# Mutating a nanobody against a Caenorhabditis F-box protein

A phenylalanine on one of the target's β-strands lay where two loops of a nanobody met, touched by an aromatic ring from each. The target was an F-box domain-containing protein from Caenorhabditis, or possibly one domain of it.

Target sequence: MSDSNSFPFLKLPFLIIQNVVHHMSCTEITELSLCSRRSKRIVQSVRCPEPAYIKIYLHRKNMSIYIMNKDRAQCSFWTVAMRRENDPFKYRVYTIGGVDVRIAKIHECGFQIEAVENPEKPMKLVVDHLKDVFKLPLEVVLMPDKIKDFLRFIPIFPVCKTLLLNGAEAITKEELQYIKDNVVVEYLFDCSIPIN

Starting nanobody: ELQLVESGGGLVQAGGSLTVSCAASGFTFSDYNMHWSRQAPGKERELVATIFVPGFTYYADTVKGRFTISRDNAKNTLYLQMNSLKPEDTAMYYCARSDEGSYYPAYWGQGTQVTVSG

Structure prediction before any mutation:
């Protein structure tokens, strides 16, 4: 059944579980949520007081996800790295949305997602998971300069609170219209990119 | 060629302050996470601080509250402001750039020596 050396956290009374989760860090809650469907459901039942929003940063050299508190300080961070032969991190496989995702804990507050060819796919799975666990609004920064087929990242944030679309290279009117048709921006859409 | 050149090290009394800097060239500085690490005599290299591309920062517990990492993308320069220095902060301080997309430092400068007396 389970490892006999494991702490049987999920066998505790709900009020004790609630109190424990209430005092856990964002990183600890995230780790617990990835252990099983049951542990995910348990952390979902408890409101976590520190996190306030999820920030997604999409840039050709940096694809990242941040869980942020009210003071705009990061509680945890996620990076995405393409698979490479001599990667020094110890990845574990987690099943998210029925799909296996390789994730390494790279820092006390940080995780790294391993991508093979399409970083947008595992990134979407992780964002969806974090939204389910923390129930937070999304703030998105998209800098499409030199991102091949950047519209492939749009499904990561079909609904977001803010979208900052910024960059030096122009996008087409068709690309802008695709974004407008496929993203519901609830509060602020700031488009500072040239349109051709 | 990728180059990271540290400067500003020196001798300082305990309780004092010092800023070290790192001039970067040979790559698009603003695209990369940047780090400061240090190595004291007889010890392993320790990650001290990181500044991520979006601008937020992380610090080792041993320096949190005393050190501030910053960057000037227009000058391709990384900084570490060190306040309330202790003899334990004596080390060679290295500027580092991460690999593309990765958190961990992959490219290193030659370092600048910081010595805290007292």
């Amino acid at each position: 059944m389970s490892d006999s050396n494991s702490f049987p956290f999920l066998k505790l009374p709900f009020l004790i579980i609630q109190n424990v989760v209430h005092h856990m860090s964002c990183t600890e809650i995230t780790e617990l949520s990835l252990c099983s469907r049951r542990s995910k459901r348990i952390v979902q039942s408890v409101r976590c007081p520190e996190p306030a929003y999820i920030k997604i940063y999409l840039h050709r050299k940096n694809m990242s996800i941040y869980i942020m508190n009210k003071d705009r300080a990061q509680c945890s961070f996620w990076t995405v790295a393409m698979r490479r032969e001599n990667d020094p991190f110890k990845y574990r496989v987690y099943t998210i949305g029925g799909v296996d995702v390789r994730i390494a804990k790279i820092h006390e507050c940080g995780f790294q997602i391993e991508a093979v060819e399409n970083p947008e796919k595992p990134m979407k799975l992780v964002v969806d998971h974090l939204k389910d666990v923390f129930k937070l609004p999304l703030e998105v920064v998209l800098m499409p300069d030199k991102i091949k087929d950047f519209l492939r990242f749009i499904p990561i944030f079909p609904v977001c609170k803010t979208l900052l679309l910024n960059g030096a290279e122009a996008i087409t009117k068709e690309e802008l219209q695709y974004i407008k048709d496929n993203v519901v921006v609830e509060y602020l859409f700031d488009c500072s990119i040239p349109i051709n | 060629e990728l180059q990271l050149v540290e400067s500003g090290g020196g001798l300082v009394q305990a309780g004092g302050s010092l800023t070290v800097s790192c001039a970067a060239s040979g790559f698009t500085f603003s695209d990369y996470n940047m780090h400061w690490s240090r190595q004291a005599p007889g010890k392993e290299r320790e990650l001290v601080a990181t500044i991520f591309v979006p601008g937020f920062t992380y610090y080792a517990d041993t320096v949190k509250g005393r050190f501030t990492i910053s960057r000037d993308n227009a000058k391709n320069t990384l900084y570490l402001q060190m306040n309330s220095l202790k003899p334990e902060d004596t080390a060679m301080y290295y500027c580092a750039r991460s690999d593309e997309g990765s958190y961990y430092p992959a490219y290193w400068g030659q370092g600048t020596q910081v010595t805290v007396s007292g």

That phenylalanine was target Phe77, and the loops were CDR2 and CDR3. The site also offered the target's aromatic Tyr57 and Tyr66 and its basic Arg60, Lys61 and Arg84. Numbering ran sequentially along each chain, following no antibody scheme.

Every structure was modelled, and every effect on binding came from a computed interface score rather than an experiment. Each mutant was built from the best nanobody so far, the current lead, and compared with it.

## Serine in place of Phe56

Phe56, in CDR2, rested against target Tyr66 and Gln74. The serine mutant was predicted to bind more weakly. It could not be placed reliably, but a small polar group was probably a poor substitute for the ring.

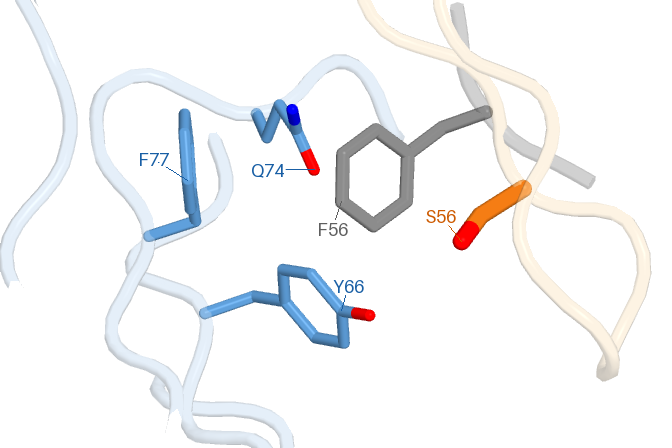
Serine (orange) in place of Phe56 (gray), with target Tyr66, Gln74 and Phe77 (blue). These views use one predicted model apiece and draw its polar contacts as dashes; the description keeps to bonds found in a majority of the models.

## Glutamine in place of Gly101

Gly101, in CDR3, only grazed target Lys61, Thr79 and Val80. Glutamine was inferior by the score. Its binding geometry was uncertain, though the loop may have needed glycine's small size or backbone freedom.

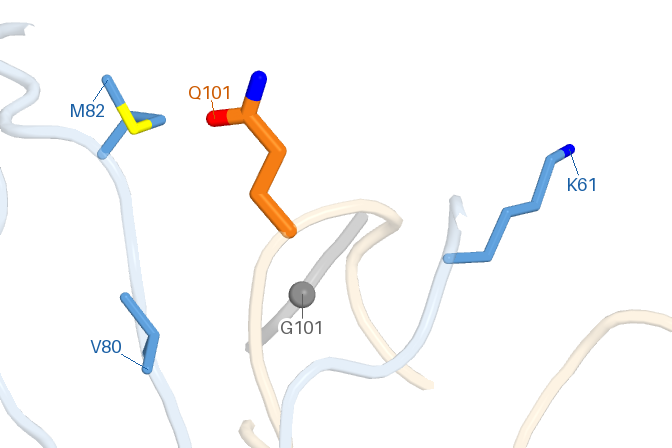
Glutamine in place of Gly101, with target Lys61, Val80 and Met82.

## Arginine in place of Tyr58, asparagine in place of Tyr104

Tyr58 in CDR2 touched target His107, and Tyr104 in CDR3 touched target Phe89. Weaker binding was predicted for the double mutant. No dependable structure emerged, and the loss of either ring could have been responsible.

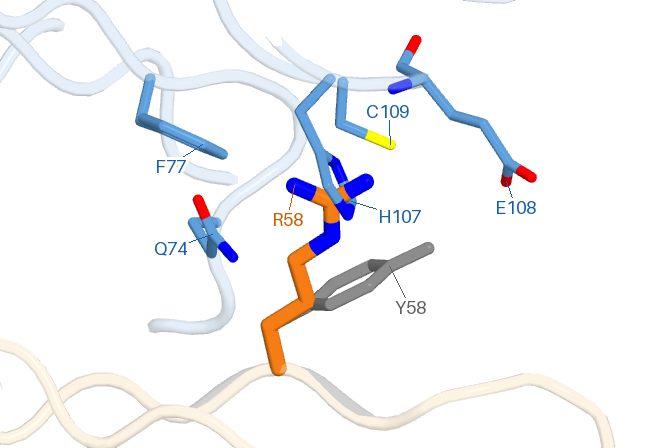
Arginine in place of Tyr58, overlaid on the current lead's pose, with target Phe77, His107 and Glu108.

## Arginine in place of Phe56

Arginine replaced the ring that lay against target Tyr66 and Gln74. By the score, this mutant was inferior. Its contacts remained unresolved, but taken with serine it suggested that a long, charged side chain could no more stand in for the ring than a short, polar one.

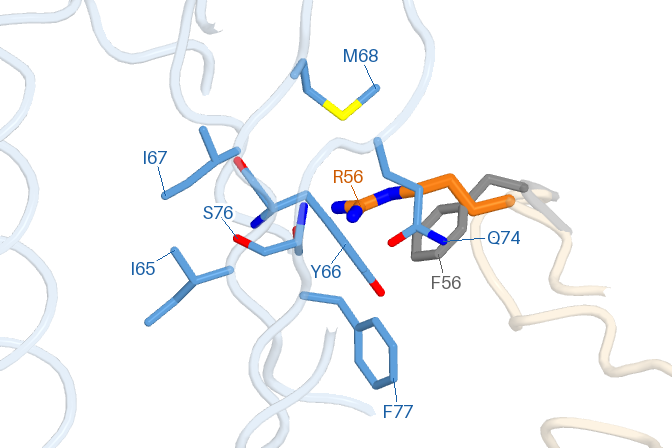
Arginine in place of Phe56, overlaid on the current lead's pose, with target Tyr66, Met68 and Gln74.

## Tryptophan in place of Val53

Val53, in CDR2, contacted target Tyr57 and Asn62. The mutant was predicted to bind more tightly and became the current lead. Tryptophan kept both partners and reached target His59 and Met143, so its broad indole probably covered surface that valine had left bare. Nearby, binder Phe56 gained contact with target Tyr57 and new backbone hydrogen bonds involved target Asn62 and Gln74, although binder Pro54 left target Tyr66.

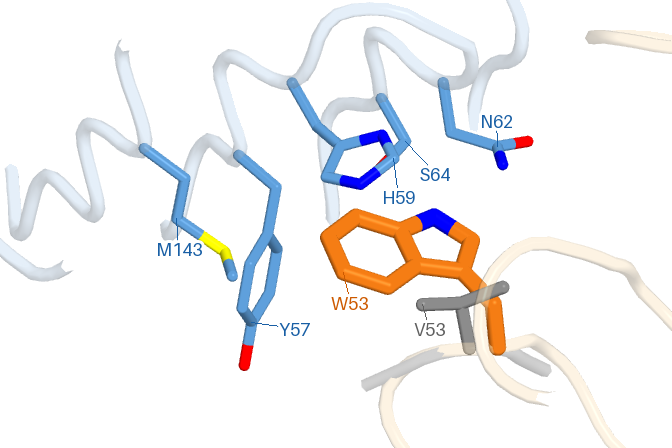
Tryptophan in place of Val53, with target Tyr57, His59, Asn62 and Met143.

## Glutamine in place of Tyr58, aspartate in place of Gly101

Tyr58 now lay against target Gln74, Phe77, His107 and Cys109, while Gly101 shared a backbone hydrogen bond with target Lys61. Together the mutations were inferior by the score. Glutamine kept all those neighbours except Cys109, and aspartate touched target Met82 but lacked the backbone bond. Losing either the ring or that bond might have mattered.

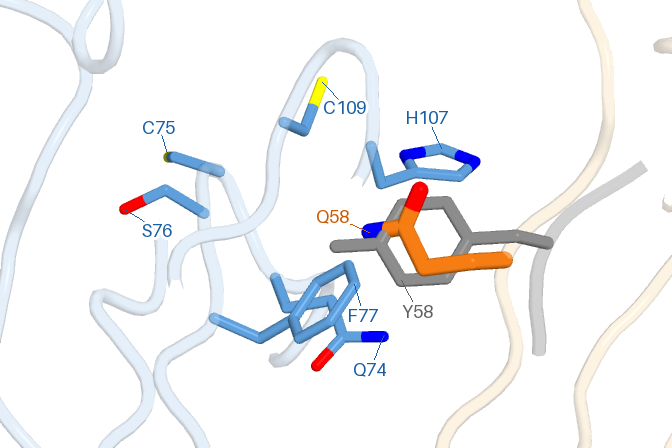
Glutamine in place of Tyr58, with target Gln74, Phe77, His107 and Cys109.

## Methionine in place of Phe52, phenylalanine in place of Tyr58

Both CDR2 residues touched target Phe77, and Tyr58 also met target Gln74, His107 and Cys109. This pair was superior by the score, and both mutations joined the current lead. Met52 still touched Phe77, Phe58 gave up only Cys109, and binder Glu100 gained a salt bridge to target Arg60. A flexible methionine or a ring without its hydroxyl may have fitted better, but neither could be credited alone.

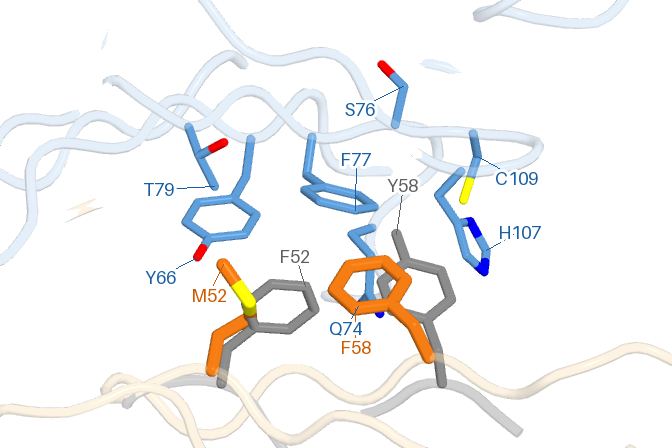
Methionine in place of Phe52 and phenylalanine in place of Tyr58, with target Gln74, Phe77 and His107.

## Aspartate in place of Glu100

Glu100, in CDR3, formed salt bridges with target Arg60 and Lys61. Tighter binding was predicted with aspartate, which was carried forward. The shorter side chain traded both bridges for a hydrogen bond to the backbone of target Met82, and binder Phe58 gained contact with target Tyr66. A bond to relatively fixed backbone may have been worth more than pairing with mobile charged side chains.

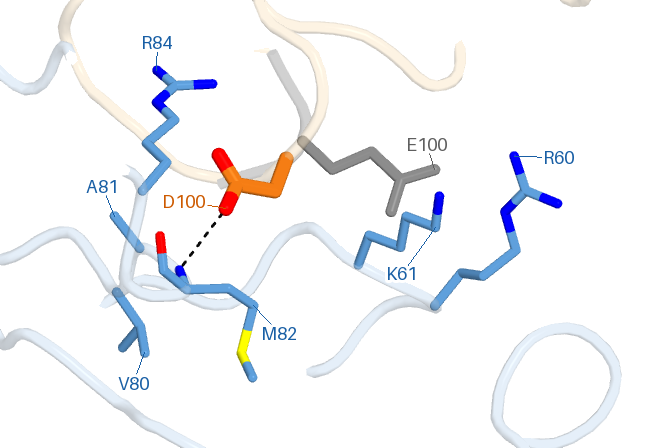
Aspartate in place of Glu100, with target Arg60, Lys61 and Met82.

## Asparagine in place of Phe56, tryptophan in place of Gly101

Phe56 now nestled among target Tyr57, Tyr66 and Met68, and Gly101 bonded to the backbone of target Lys61. The mutant was predicted to bind far more weakly. No trustworthy arrangement was found, though the earlier single mutants suggested that both positions could have contributed.

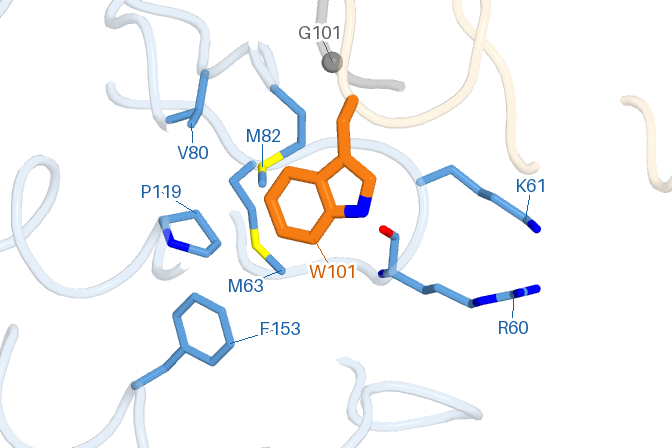
Tryptophan in place of Gly101, with target Lys61, Met63, Val80 and Met82.

## Tyrosine in place of Phe58, aspartate in place of Ser102

Phe58 contacted target Tyr66, Gln74, Phe77 and His107, while Ser102 in CDR3 hydrogen-bonded to target Arg84 and Gln112. The result was far inferior by the score. Tyrosine exchanged Tyr66 for target Cys109, and aspartate kept the Gln112 bond while forming a salt bridge with Arg84. However, binder Asp100 lost target Met82 and binder Tyr103 lost target His107. Those losses perhaps outweighed the new charge pairing, though the two mutations' effects could not be separated.

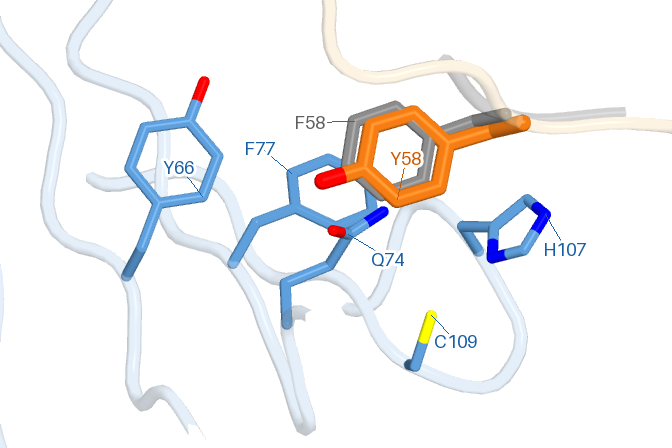
Tyrosine in place of Phe58, with target Tyr66, Phe77, His107 and Cys109.

## Leucine in place of Gly101

Gly101 held target Lys61 backbone to backbone. With leucine, the nanobody was predicted to bind more weakly. Leucine kept that bond, added backbone bonds with target Met82 and Arg84, and touched target Asn62 and Met63. Yet binder Asp100 lost its Met82 bond, binder Asp31 its salt bridge to target Lys146, and binder Tyr103 its contact with target His107. Making room for a side chain apparently cost contacts elsewhere.

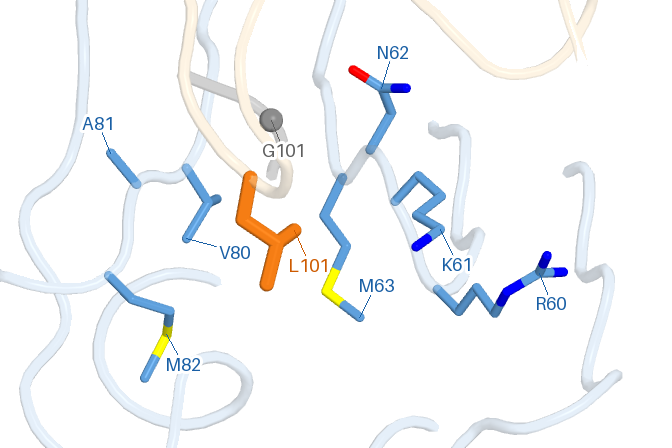
Leucine in place of Gly101, with target Lys61, Asn62, Met63 and Met82.

## Serine in place of Tyr103

Tyr103, in CDR3, sat among target Phe77, Phe89, Ile106 and His107. Far weaker binding was predicted for this mutant. Serine preserved a backbone hydrogen bond with target Gln112 but lay against only target Thr79, and several polar links elsewhere disappeared. The ring had probably anchored the loop on this largely hydrophobic patch.

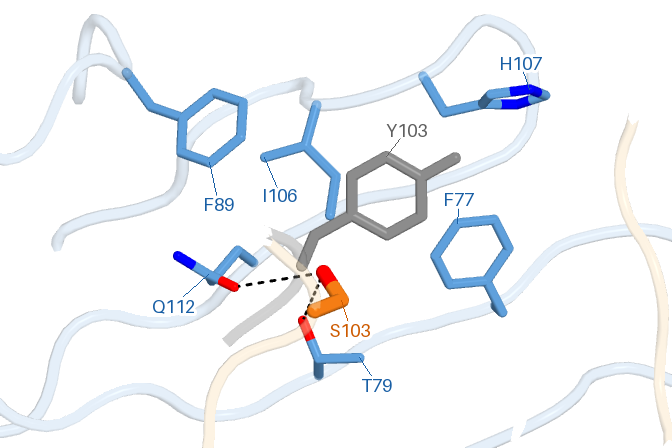
Serine in place of Tyr103, with target Phe77, Phe89, Ile106 and His107.

## Asparagine in place of Gly101

Asparagine replaced the glycine bonded to the backbone of target Lys61. By the score, it was far inferior. It kept that bond and added others to the backbone of target Asn62 and Met63. As with leucine, binder Asp100 and Asp31 lost their links to target Met82 and Lys146, and here binder Tyr103 left target Phe89. Local gains again seemed to disturb the wider interface.

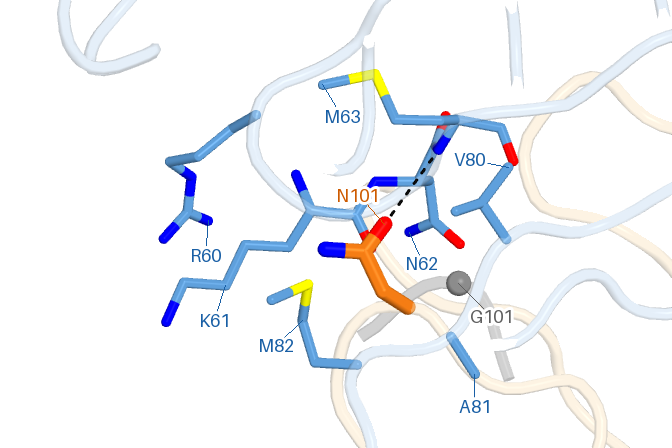
Asparagine in place of Gly101, with target Lys61, Asn62 and Met63.

## Tryptophan in place of Phe56

Phe56 touched target Tyr57, Tyr66 and Met68. The tryptophan mutant was predicted to bind more weakly. Its indole reached target Gln74 instead of Tyr57, and binder Thr57 lost its backbone bond with Gln74. Being aromatic was seemingly not enough, since ring size also appeared to matter.

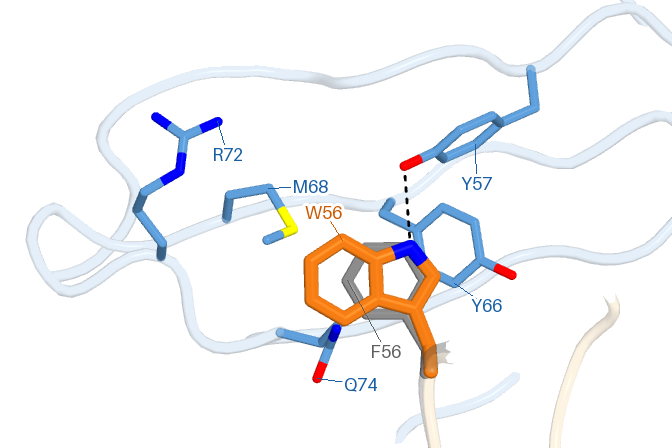
Tryptophan in place of Phe56, with target Tyr57, Tyr66, Met68 and Gln74.

## Glycine in place of Phe58

Phe58 spanned target Tyr66, Gln74, Phe77 and His107. Glycine proved far inferior by the score. It merely brushed Gln74 and His107, probably leaving a gap among the target's rings, and the links to target Met82 and Lys146 were lost as well.

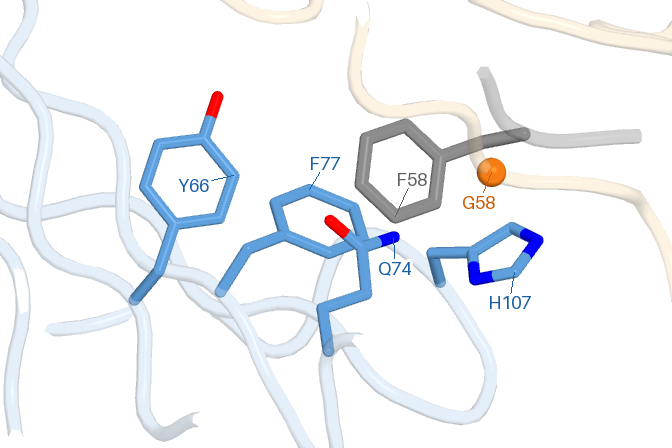
Glycine in place of Phe58, with target Tyr66, Gln74, Phe77 and His107.

## Tryptophan in place of Phe58, asparagine in place of Asp100

Phe58 occupied that same aromatic patch, and Asp100 bonded to the backbone of target Met82. This mutant was predicted to bind far more weakly. Tryptophan retained only target His107, to which it also hydrogen-bonded, while asparagine scarcely reached target Lys61 and Val80. An oversized ring, the missing carboxylate or both could have been the cause.

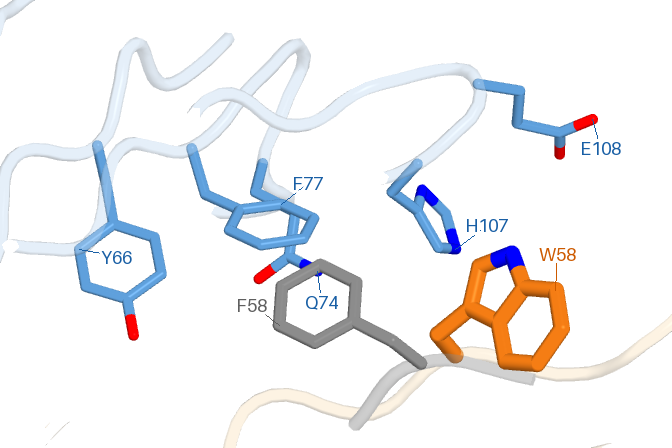
Tryptophan in place of Phe58, with target Tyr66, Phe77 and His107.

## The final design and what the target favored

The best design carried methionine in place of Phe52, tryptophan in place of Val53, phenylalanine in place of Tyr58 and aspartate in place of Glu100. It was predicted to bind far more tightly than the starting nanobody, and its interface was modelled with confidence.

Final nanobody: ELQLVESGGGLVQAGGSLTVSCAASGFTFSDYNMHWSRQAPGKERELVATIMWPGFTFYADTVKGRFTISRDNAKNTLYLQMNSLKPEDTAMYYCARSDDGSYYPAYWGQGTQVTVSG

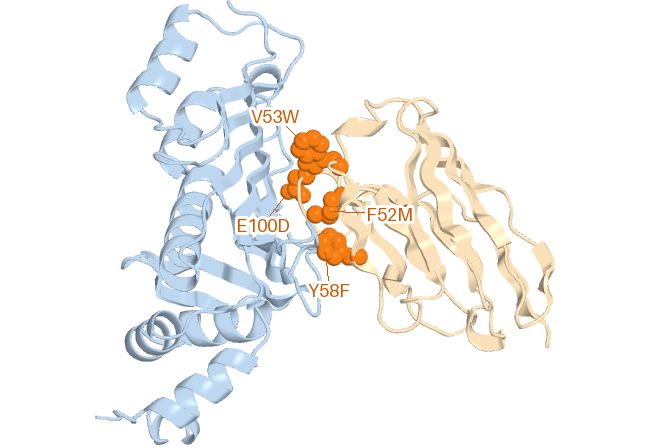
The whole final complex, with the target pale blue, the binder pale orange and the side chains that differed from the start as orange spheres.

The predictions favored aromatic side chains sized to their sites: tryptophan at binder position 53 against target Tyr57, His59 and Met143, phenylalanines at 56 and 58 around target Tyr66, and tyrosine at 103 against target Phe77 and Phe89. Methionine at 52, and phenylalanine over tyrosine at 58, improved the score as a pair and were never isolated.

Along the rest of CDR3, they favored compact residues with well-placed hydrogen bonds: aspartate at 100 for the backbone of target Met82, glycine at 101 for that of target Lys61 and, less certainly, serine at 102. They disfavored every replacement tried for Gly101, removal of the rings at 56, 58 or 103, and tryptophan at 56 and possibly 58. Extra salt bridges or local contacts did not raise predicted affinity when they came at the expense of the Met82 bond and the aromatic packing.